# A nanobody against a Parabacteroides DUF3791 domain-containing protein

Target sequence: MTLEEKKMEFVVFCIENVAEQLNELPENIYSRLNNLGLIDDLLFDCYEVLHTQSKQHITEDIILALKNREKGEISQ

Starting nanobody (VHH) sequence: EVKLVESGGGLVQPGGSLRLSCAASGFTSRIYINGWYRQTPGKQRDLVADITSKGKLYYGDSVKGRFTISRDNTKNTVYLQMNSLKPEDTAVYYCARLEFSPGSSEQYWGQGTQVTVSS

A model of the two together, with the target as the first chain:
Amino acid sequence: MTLEEKKMEFVVFCIENVAEQLNELPENIYSRLNNLGLIDDLLFDCYEVLHTQSKQHITEDIILALKNREKGEISQ
Amino acid sequence: EVKLVESGGGLVQPGGSLRLSCAASGFTSRIYINGWYRQTPGKQRDLVADITSKGKLYYGDSVKGRFTISRDNTKNTVYLQMNSLKPEDTAVYYCARLEFSPGSSEQYWGQGTQVTVSS
């Protein structure tokens, strides 16, 4: 499997685990991450370190990064 | 020991500029997100801007076009250039760093620096 294919599998894995932990639809998690640039900036760019962490730690890291960038959005 | 040290806060008139610095020391990971948050009393810390270890930038909506985040890798320092400052930008500004390591990740905070924008 190519590195790009491994990264795409990792992205799917992350989205499903975050969705499970937050009790949300995977499509909603993907949309939030993608709109905030975190698919590229976190999942792809940090793949080499992130994929070595436990499932629980990866999921918590993504949720933290997601919520951090959501704090920068104008609610009104 | 790891630490983040902010500097550059102060009092400035509306329309003015300030440059904040965040010096990082003791960190060993090469994979991180480093950024600036701000907090007014009674509110949560809001993201202002961040920069990844690969140099990708992100800005909160209220500061786009006015603030610029940058990094000097030789000094291990992240900067926030704040232009066209408004009274609404008055807050304590915190440097934060989310470090990714093989075993776990950790978010670190500085002590904060006050920025006051008033006539």
């Amino acid at each position: 499997m190519t590195l790009e294919e491994k990264k795409m599998e990792f992205v799917v894995f992350c989205i499903e685990n975050v969705a499970e932990q937050l009790n949300e639809l995977p499509e909603n998690i993907y949309s939030r991450l993608n709109n905030l640039g975190l698919i590229d900036d976190l999942l792809f760019d940090c793949y080499e370190v992130l994929h070595t962490q436990s499932k629980q730690h990866i999921t918590e890291d993504i949720i933290l990064a997601l919520k951090n960038r959501e704090k920068g959005e104008i609610s009104q | 020991e790891v630490k983040l040290v902010e500097s550059g806060g102060g009092l400035v008139q509306p329309g003015g500029s300030l440059r904040l610095s965040c010096a990082a020391s003791g960190f060993t990971s090469r994979i991180y997100i480093n950024g600036w948050y701000r907090q007014t009393p009674g509110k949560q810390r809001d993201l202002v801007a961040d920069i990844t270890s690969k140099g990708k930038l992100y800005y909160g909506d209220s500061v786009k076009g006015r603030f610029t985040i940058s990094r000097d890798n030789t000094k291990n320092t992240v900067y926030l250039q704040m232009n066209s400052l408004k009274p609404e930008d008055t807050a304590v500004y915190y440097c934060a760093r989310l470090e990714f390591s093989p075993g776990s990740s950790e978010q670190y905070w500085g002590q904060g620096t006050q920025v006051t924008v008033s006539s």

The site on this DUF3791 domain-containing protein is mostly helical. It combines acidic residues (D41, D45, E60, D61), nonpolar ones (L36, L42, C46, V49, L50, L64), polar Q53, H57 and N68, and basic R69. The binder meets it with all three CDR loops and part of its framework. Numbering runs sequentially along each chain and follows no antibody scheme.

Every structure and binding effect described here is computed, not measured. Each mutant is compared with the template, meaning the best design up to that point.

## CDR2 and CDR3 around target R69, N68 and Q53

Q: Binder D50, in CDR2, forms a salt bridge with target R69. Would you expect D50E to loosen the binder's hold?

A: No, the predicted hold is far tighter, and D50E enters the template. E50 keeps the salt bridge and also packs against R69, probably because its extra methylene gives better reach. Elsewhere, binder R45 meets target I74, while contacts with target Q53, K71 and G72 are lost.

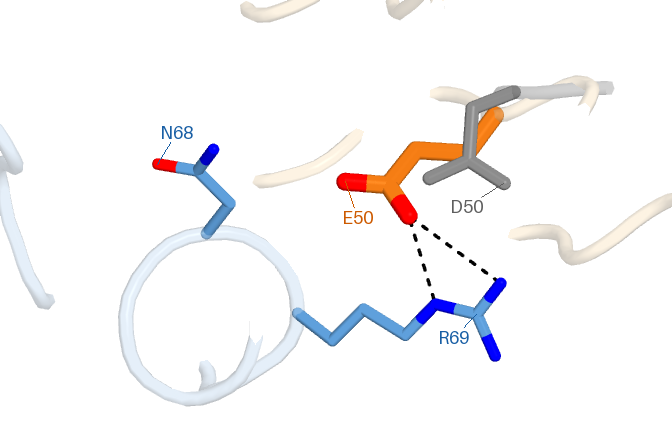
D50E beside target N68 and R69, with the old side chain gray, the new one orange and target residues blue. In every panel, a dashed line is a polar contact in that particular model; only those that persist from model to model count as bonds in the text.

Q: Binder S101, in CDR3, hydrogen-bonds to target Q53 through its backbone. True or false: S101Q would favor binding.

A: False; predicted binding is about the same, and the template keeps serine. Glutamine makes the same backbone bond, which presumably asks little of the side chain.

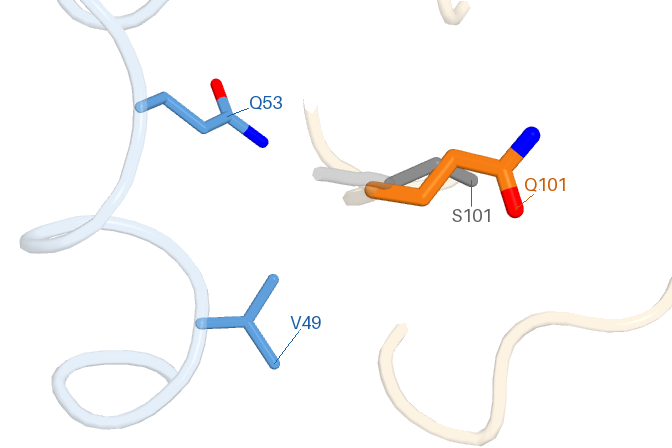
S101Q with target V49 and Q53.

Q: Binder Q107, in CDR3, hydrogen-bonds to target N68. Could Q107T give a tighter hold?

A: No, the computed hold is far looser, and the mutant cannot be placed reliably on the target. Threonine is polar too, but its short, branched side chain may be unable to span the gap to N68.

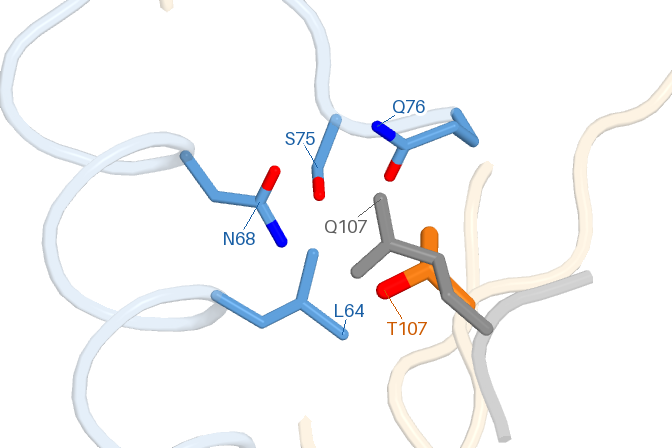
Q107T with target L64, N68, S75 and Q76.

Q: Would you expect S101K, which puts a positive charge where the binder's backbone bonds to target Q53, to loosen the hold?

A: No, the modelled hold is essentially unchanged, and the template stays as it is. Lysine only grazes Q53, which suggests that the backbone bond contributes little.

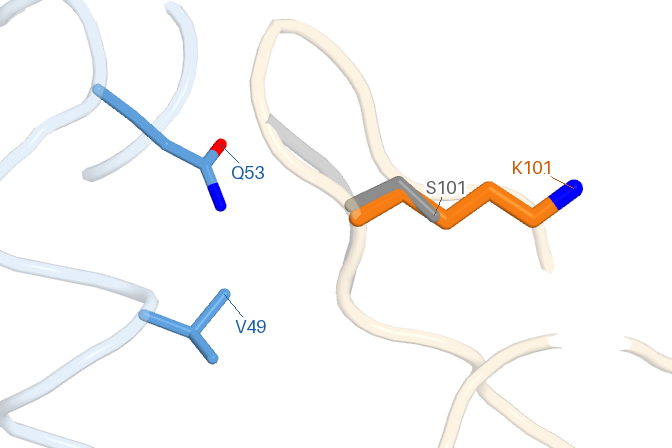
S101K with target V49 and Q53.

Q: Binder T52, in CDR2, makes only faint contact with target D41 and R69. True or false: T52A would favor binding.

A: False; it is predicted to disfavor binding strongly. Alanine still brushes D41, while the framework gains contacts with target N68, K71 and G72 and loses one with I74. These contacts do not explain so large a loss; threonine may help shape CDR2.

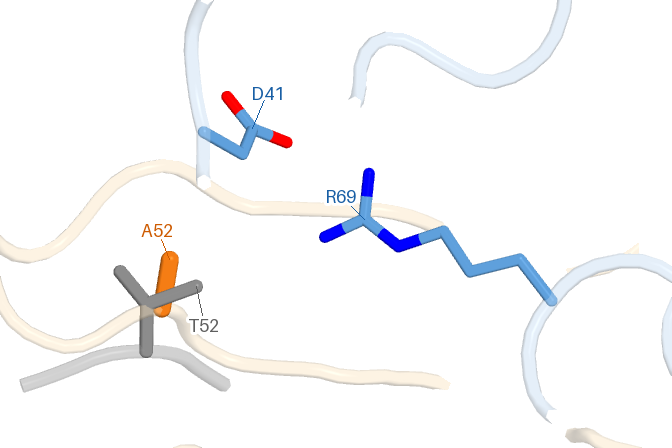
T52A with target D41 and R69.

Q: Binder F100, in CDR3, rests against target L42, L50 and D61. Could F100L give a tighter hold?

A: Yes, the predicted hold is tighter, and F100L joins D50E in the template. Leucine keeps target L42 and D61 but gives up L50. Binder R45 now hydrogen-bonds to the backbone of target K67 and N68 and lies against N68. A smaller nonpolar side chain may let the binder settle more comfortably.

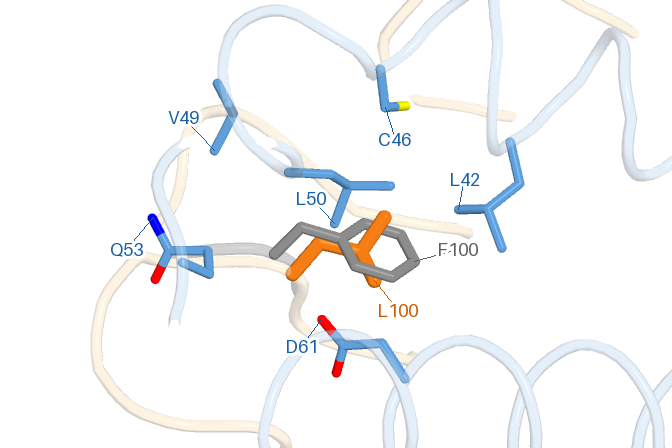
F100L with target L42, C46, V49, L50, Q53 and D61.

## Target L36 and the helix from H57 to R69

Q: Binder L57, in CDR2, has no consistent contact with the target. Would you expect L57T to loosen the hold?

A: Yes, the computed hold loosens. Threonine merely skims target D41, so the contacts offer no clear cause. Branching next to the backbone might disturb binder K56 and Y58 on either side, both of which touch the target.

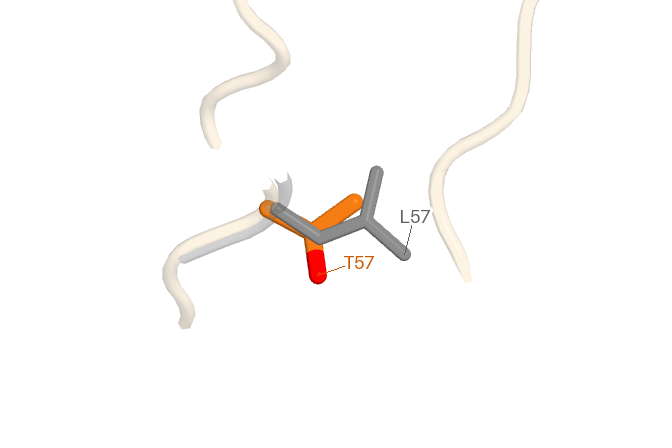
L57T, with no target residue near enough to be drawn.

Q: Binder Y58, in CDR2, lies against target L36 and R69. True or false: Y58D would favor binding.

A: False; predicted binding is far weaker. The binder adopts a different pose, with aspartate just brushing target T2. Although an acid could in principle pair with R69, it probably cannot replace the broad ring surface that suits both leucine and arginine.

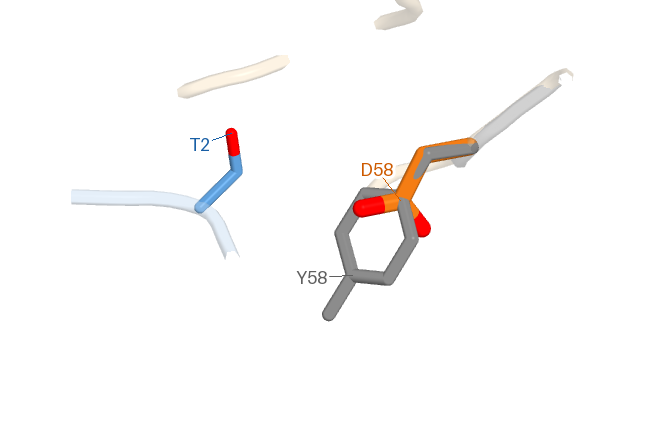
Y58D with target T2, the old binder laid onto the new pose.

Q: Binder S105, in CDR3, hydrogen-bonds to target D61 and to the backbone of target H57. Could S105K give a tighter hold?

A: No, a far looser hold is predicted, with no dependable pose. Target E60 and D61 offer opposite charges, but lysine is probably too long for a position so close to the helix.

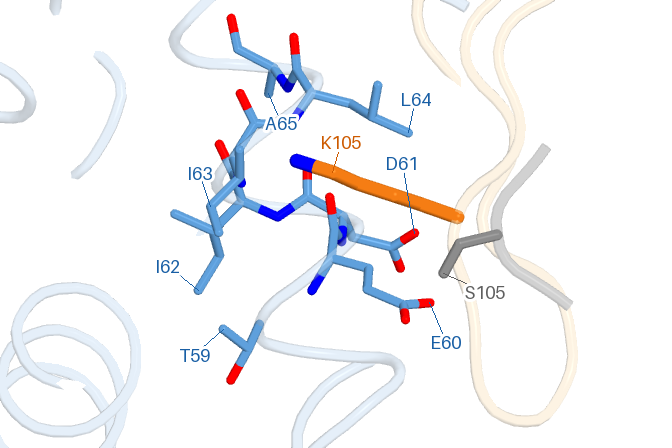
S105K laid onto the template's pose, with target residues T59 through A65.

Q: Binder E50 packs against target R69 and forms a salt bridge with it. Would you expect E50L to loosen the hold?

A: Yes, the modelled hold loosens greatly, and the binder's placement becomes uncertain. Leucine offers similar bulk without the charge, which likely leaves R69 in the interface without a partner.

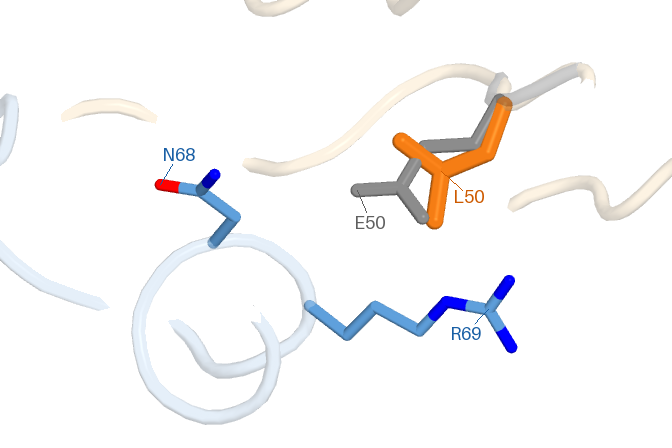
E50L laid onto the template's pose, with target N68 and R69.

Q: The ring of binder Y58 contacts target L36 and R69. True or false: relative to the template, Y58R would favor binding.

A: False; computed binding is much weaker, and no trustworthy pose emerges. As with aspartate, losing the ring is a plausible cause, and a positive charge beside R69 may add repulsion.

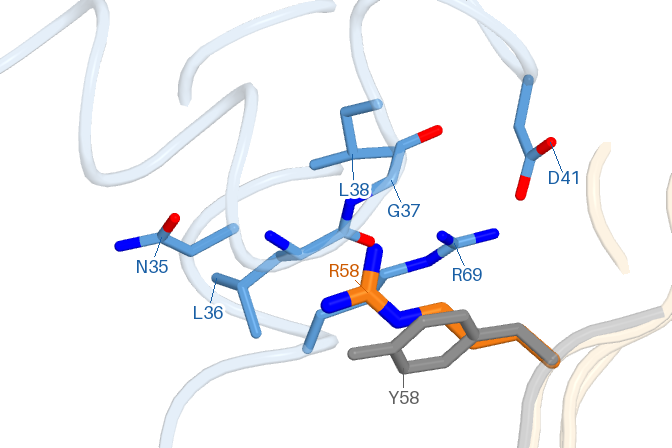
Y58R laid onto the template's pose, with target N35, L36, G37, L38, D41 and R69.

Q: Binder Q107 hydrogen-bonds to target N68. Could Q107N, which keeps the amide, give a tighter hold?

A: No, the predicted hold is looser, though the loss is smaller than with threonine. Asparagine still bonds to N68, and the backbone of binder G103 gains a bond to target H57. However, binder R45 loses its packing with target N68 and E73, and binder W109 with target S75. The shorter amide may keep its bond at the expense of the surrounding fit.

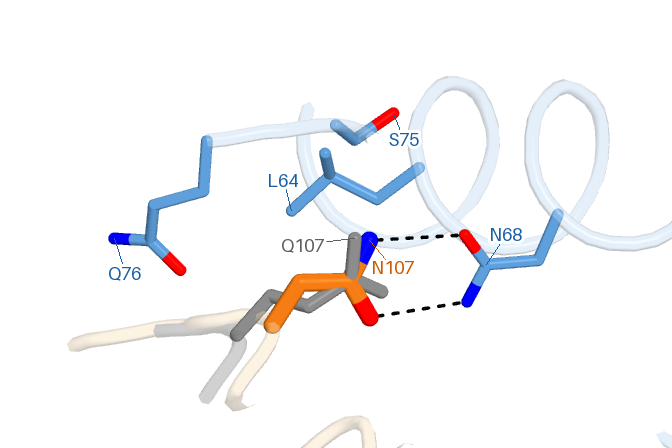
Q107N with target L64, N68, S75 and Q76.

Q: Binder S105 makes hydrogen bonds to target D61 and the target backbone at H57. Would you expect S105P to loosen the hold?

A: No, it is predicted to tighten it greatly, and S105P joins D50E/F100L in the template. Proline packs against target E60, D61 and L64, and the pose shifts. Binder I31 reaches target L50, binder Y37 hydrogen-bonds to target N68, and binder L47 pairs backbones with target K71. Binder Q44 leaves target G72, and binder R45 loses its bonds to the target backbone. The compact ring probably fits the helix surface and may also stiffen CDR3.

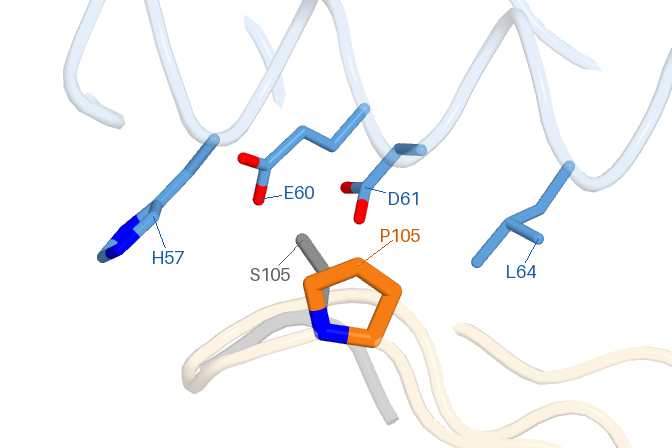
S105P with target H57, E60, D61 and L64.

Q: In this template, binder E50 still forms its salt bridge with target R69. True or false: E50S would favor binding.

A: False; binding is expected to be far weaker, and the complex has no reliable pose. Serine can hydrogen-bond but is short and neutral. Together with the leucine mutant, this points to a need for negative charge here.

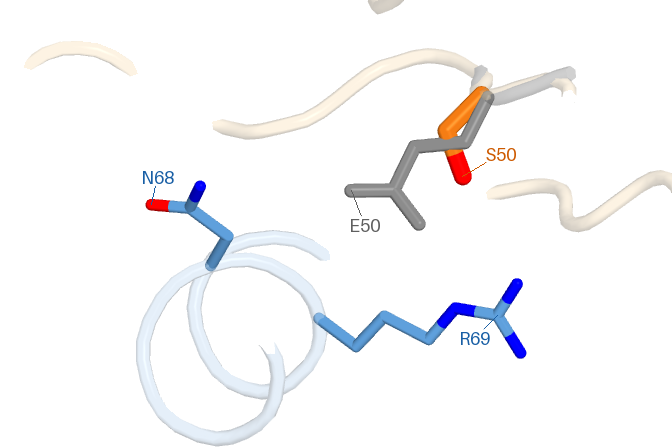
E50S laid onto the template's pose, with target N68 and R69.

## The target surface from D41 to Q53

Q: Binder K54, in CDR2, leans on target D45. Could K54R give a tighter hold?

A: No, the computed hold is far looser, despite the conserved charge. Arginine stays against D45 and adds a hydrogen bond to its backbone. In CDR3, L100 gains packing with target L42, P102 replaces S101 against target Q53, and P105 loses target D61. That rearrangement might be costly, but the contacts do not clearly account for the drop.

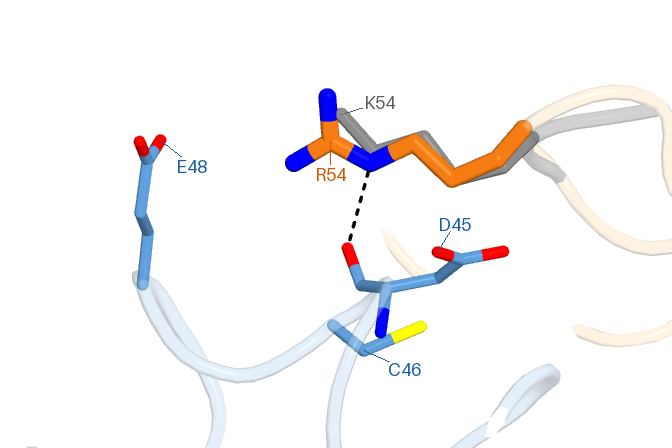
K54R with target D45, C46 and E48.

Q: Binder P102, in CDR3, only grazes target Q53. Would you expect P102L to loosen the hold?

A: No, the predicted hold stays similar, and the template keeps proline. Leucine finds no lasting contact with the target, so this position seems to sit at the margin of the interface.

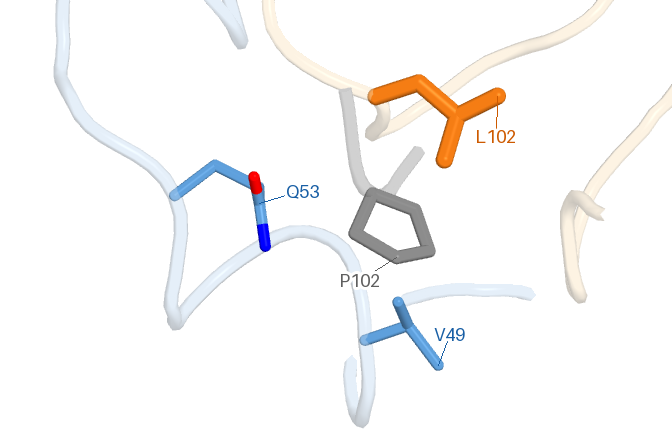
P102L with target V49 and Q53.

Q: Binder K54 sits against target D45. True or false: K54Y would favor binding.

A: False; modelled binding is about the same, and lysine stays. Tyrosine lies against target D45 and C46, while binder K56 gains a salt bridge with target D41. These contacts may make up for the lost charge, which appears dispensable at position 54.

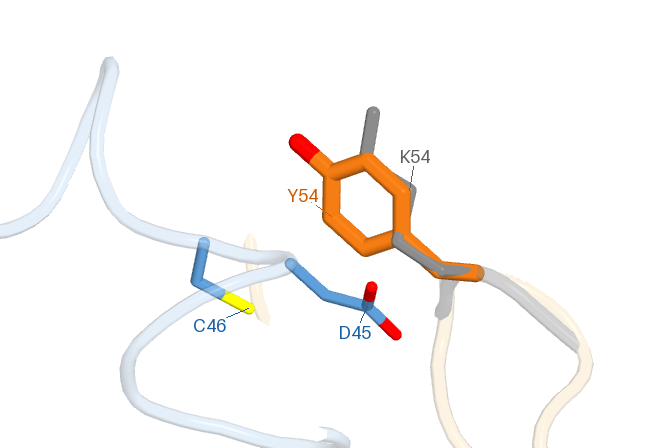
K54Y with target D45 and C46.

Q: In this template, binder L57 lightly brushes target D41. Could L57R give a tighter hold?

A: No, the predicted hold stays similar, and the change is not kept. Arginine forms no persistent contact with D41 or any other target residue. Unlike threonine, it resembles leucine in being unbranched next to the backbone, which may be why it is tolerated.

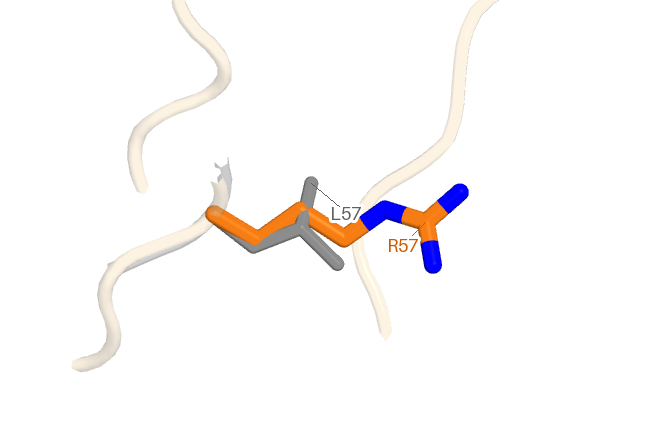
L57R, with no target residue within drawing distance.

Q: The long side chain of binder K54 packs against target D45. Would you expect K54S to loosen the hold?

A: Yes, the computed hold is far looser. Serine hydrogen-bonds to D45 but no longer packs against it. Lysine and tyrosine both cover that surface, so packing probably matters, although the arginine mutant suggests that it is not enough by itself.

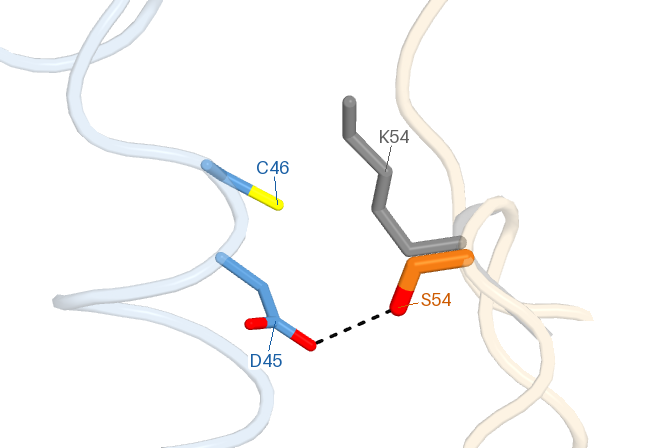
K54S with target D45 and C46.

## The whole interface

The best design carries D50E/F100L/S105P. It is predicted to bind far better than the starting nanobody, and its interface is modelled with confidence.

Its sequence: EVKLVESGGGLVQPGGSLRLSCAASGFTSRIYINGWYRQTPGKQRDLVAEITSKGKLYYGDSVKGRFTISRDNTKNTVYLQMNSLKPEDTAVYYCARLELSPGSPEQYWGQGTQVTVSS

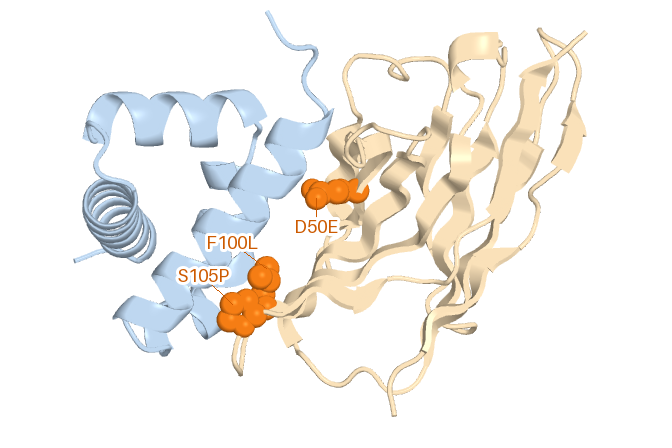
The whole complex, with the target pale blue, the binder pale orange and the D50E/F100L/S105P side chains as orange spheres.

In the binder's CDR2, the predictions favor an acid at 50 to pair with target R69, with glutamate well ahead of aspartate. They favor tyrosine at 58, against target L36 and R69, and threonine over alanine at 52. At 54, either lysine or tyrosine supplies packing against target D45.

In CDR3, they favor leucine over phenylalanine at 100, proline at 105 against target E60, D61 and L64, and the reach of glutamine at 107 toward target N68. Binder I31, Y37, L47, K56, D61 and L98 also line the modelled interface, but no mutant tests them. Positions 101 and 102 accept the changes tried without gain, as does 57 with arginine.

The predictions argue against removing the binder's acid at 50, trading the ring at 58 for a charge, or shortening 107. They also disfavor lysine at 105, threonine at 57, and arginine or serine at 54. On this target they appear to reward side chains of fitting length and shape more consistently than an added charge or hydrogen bond.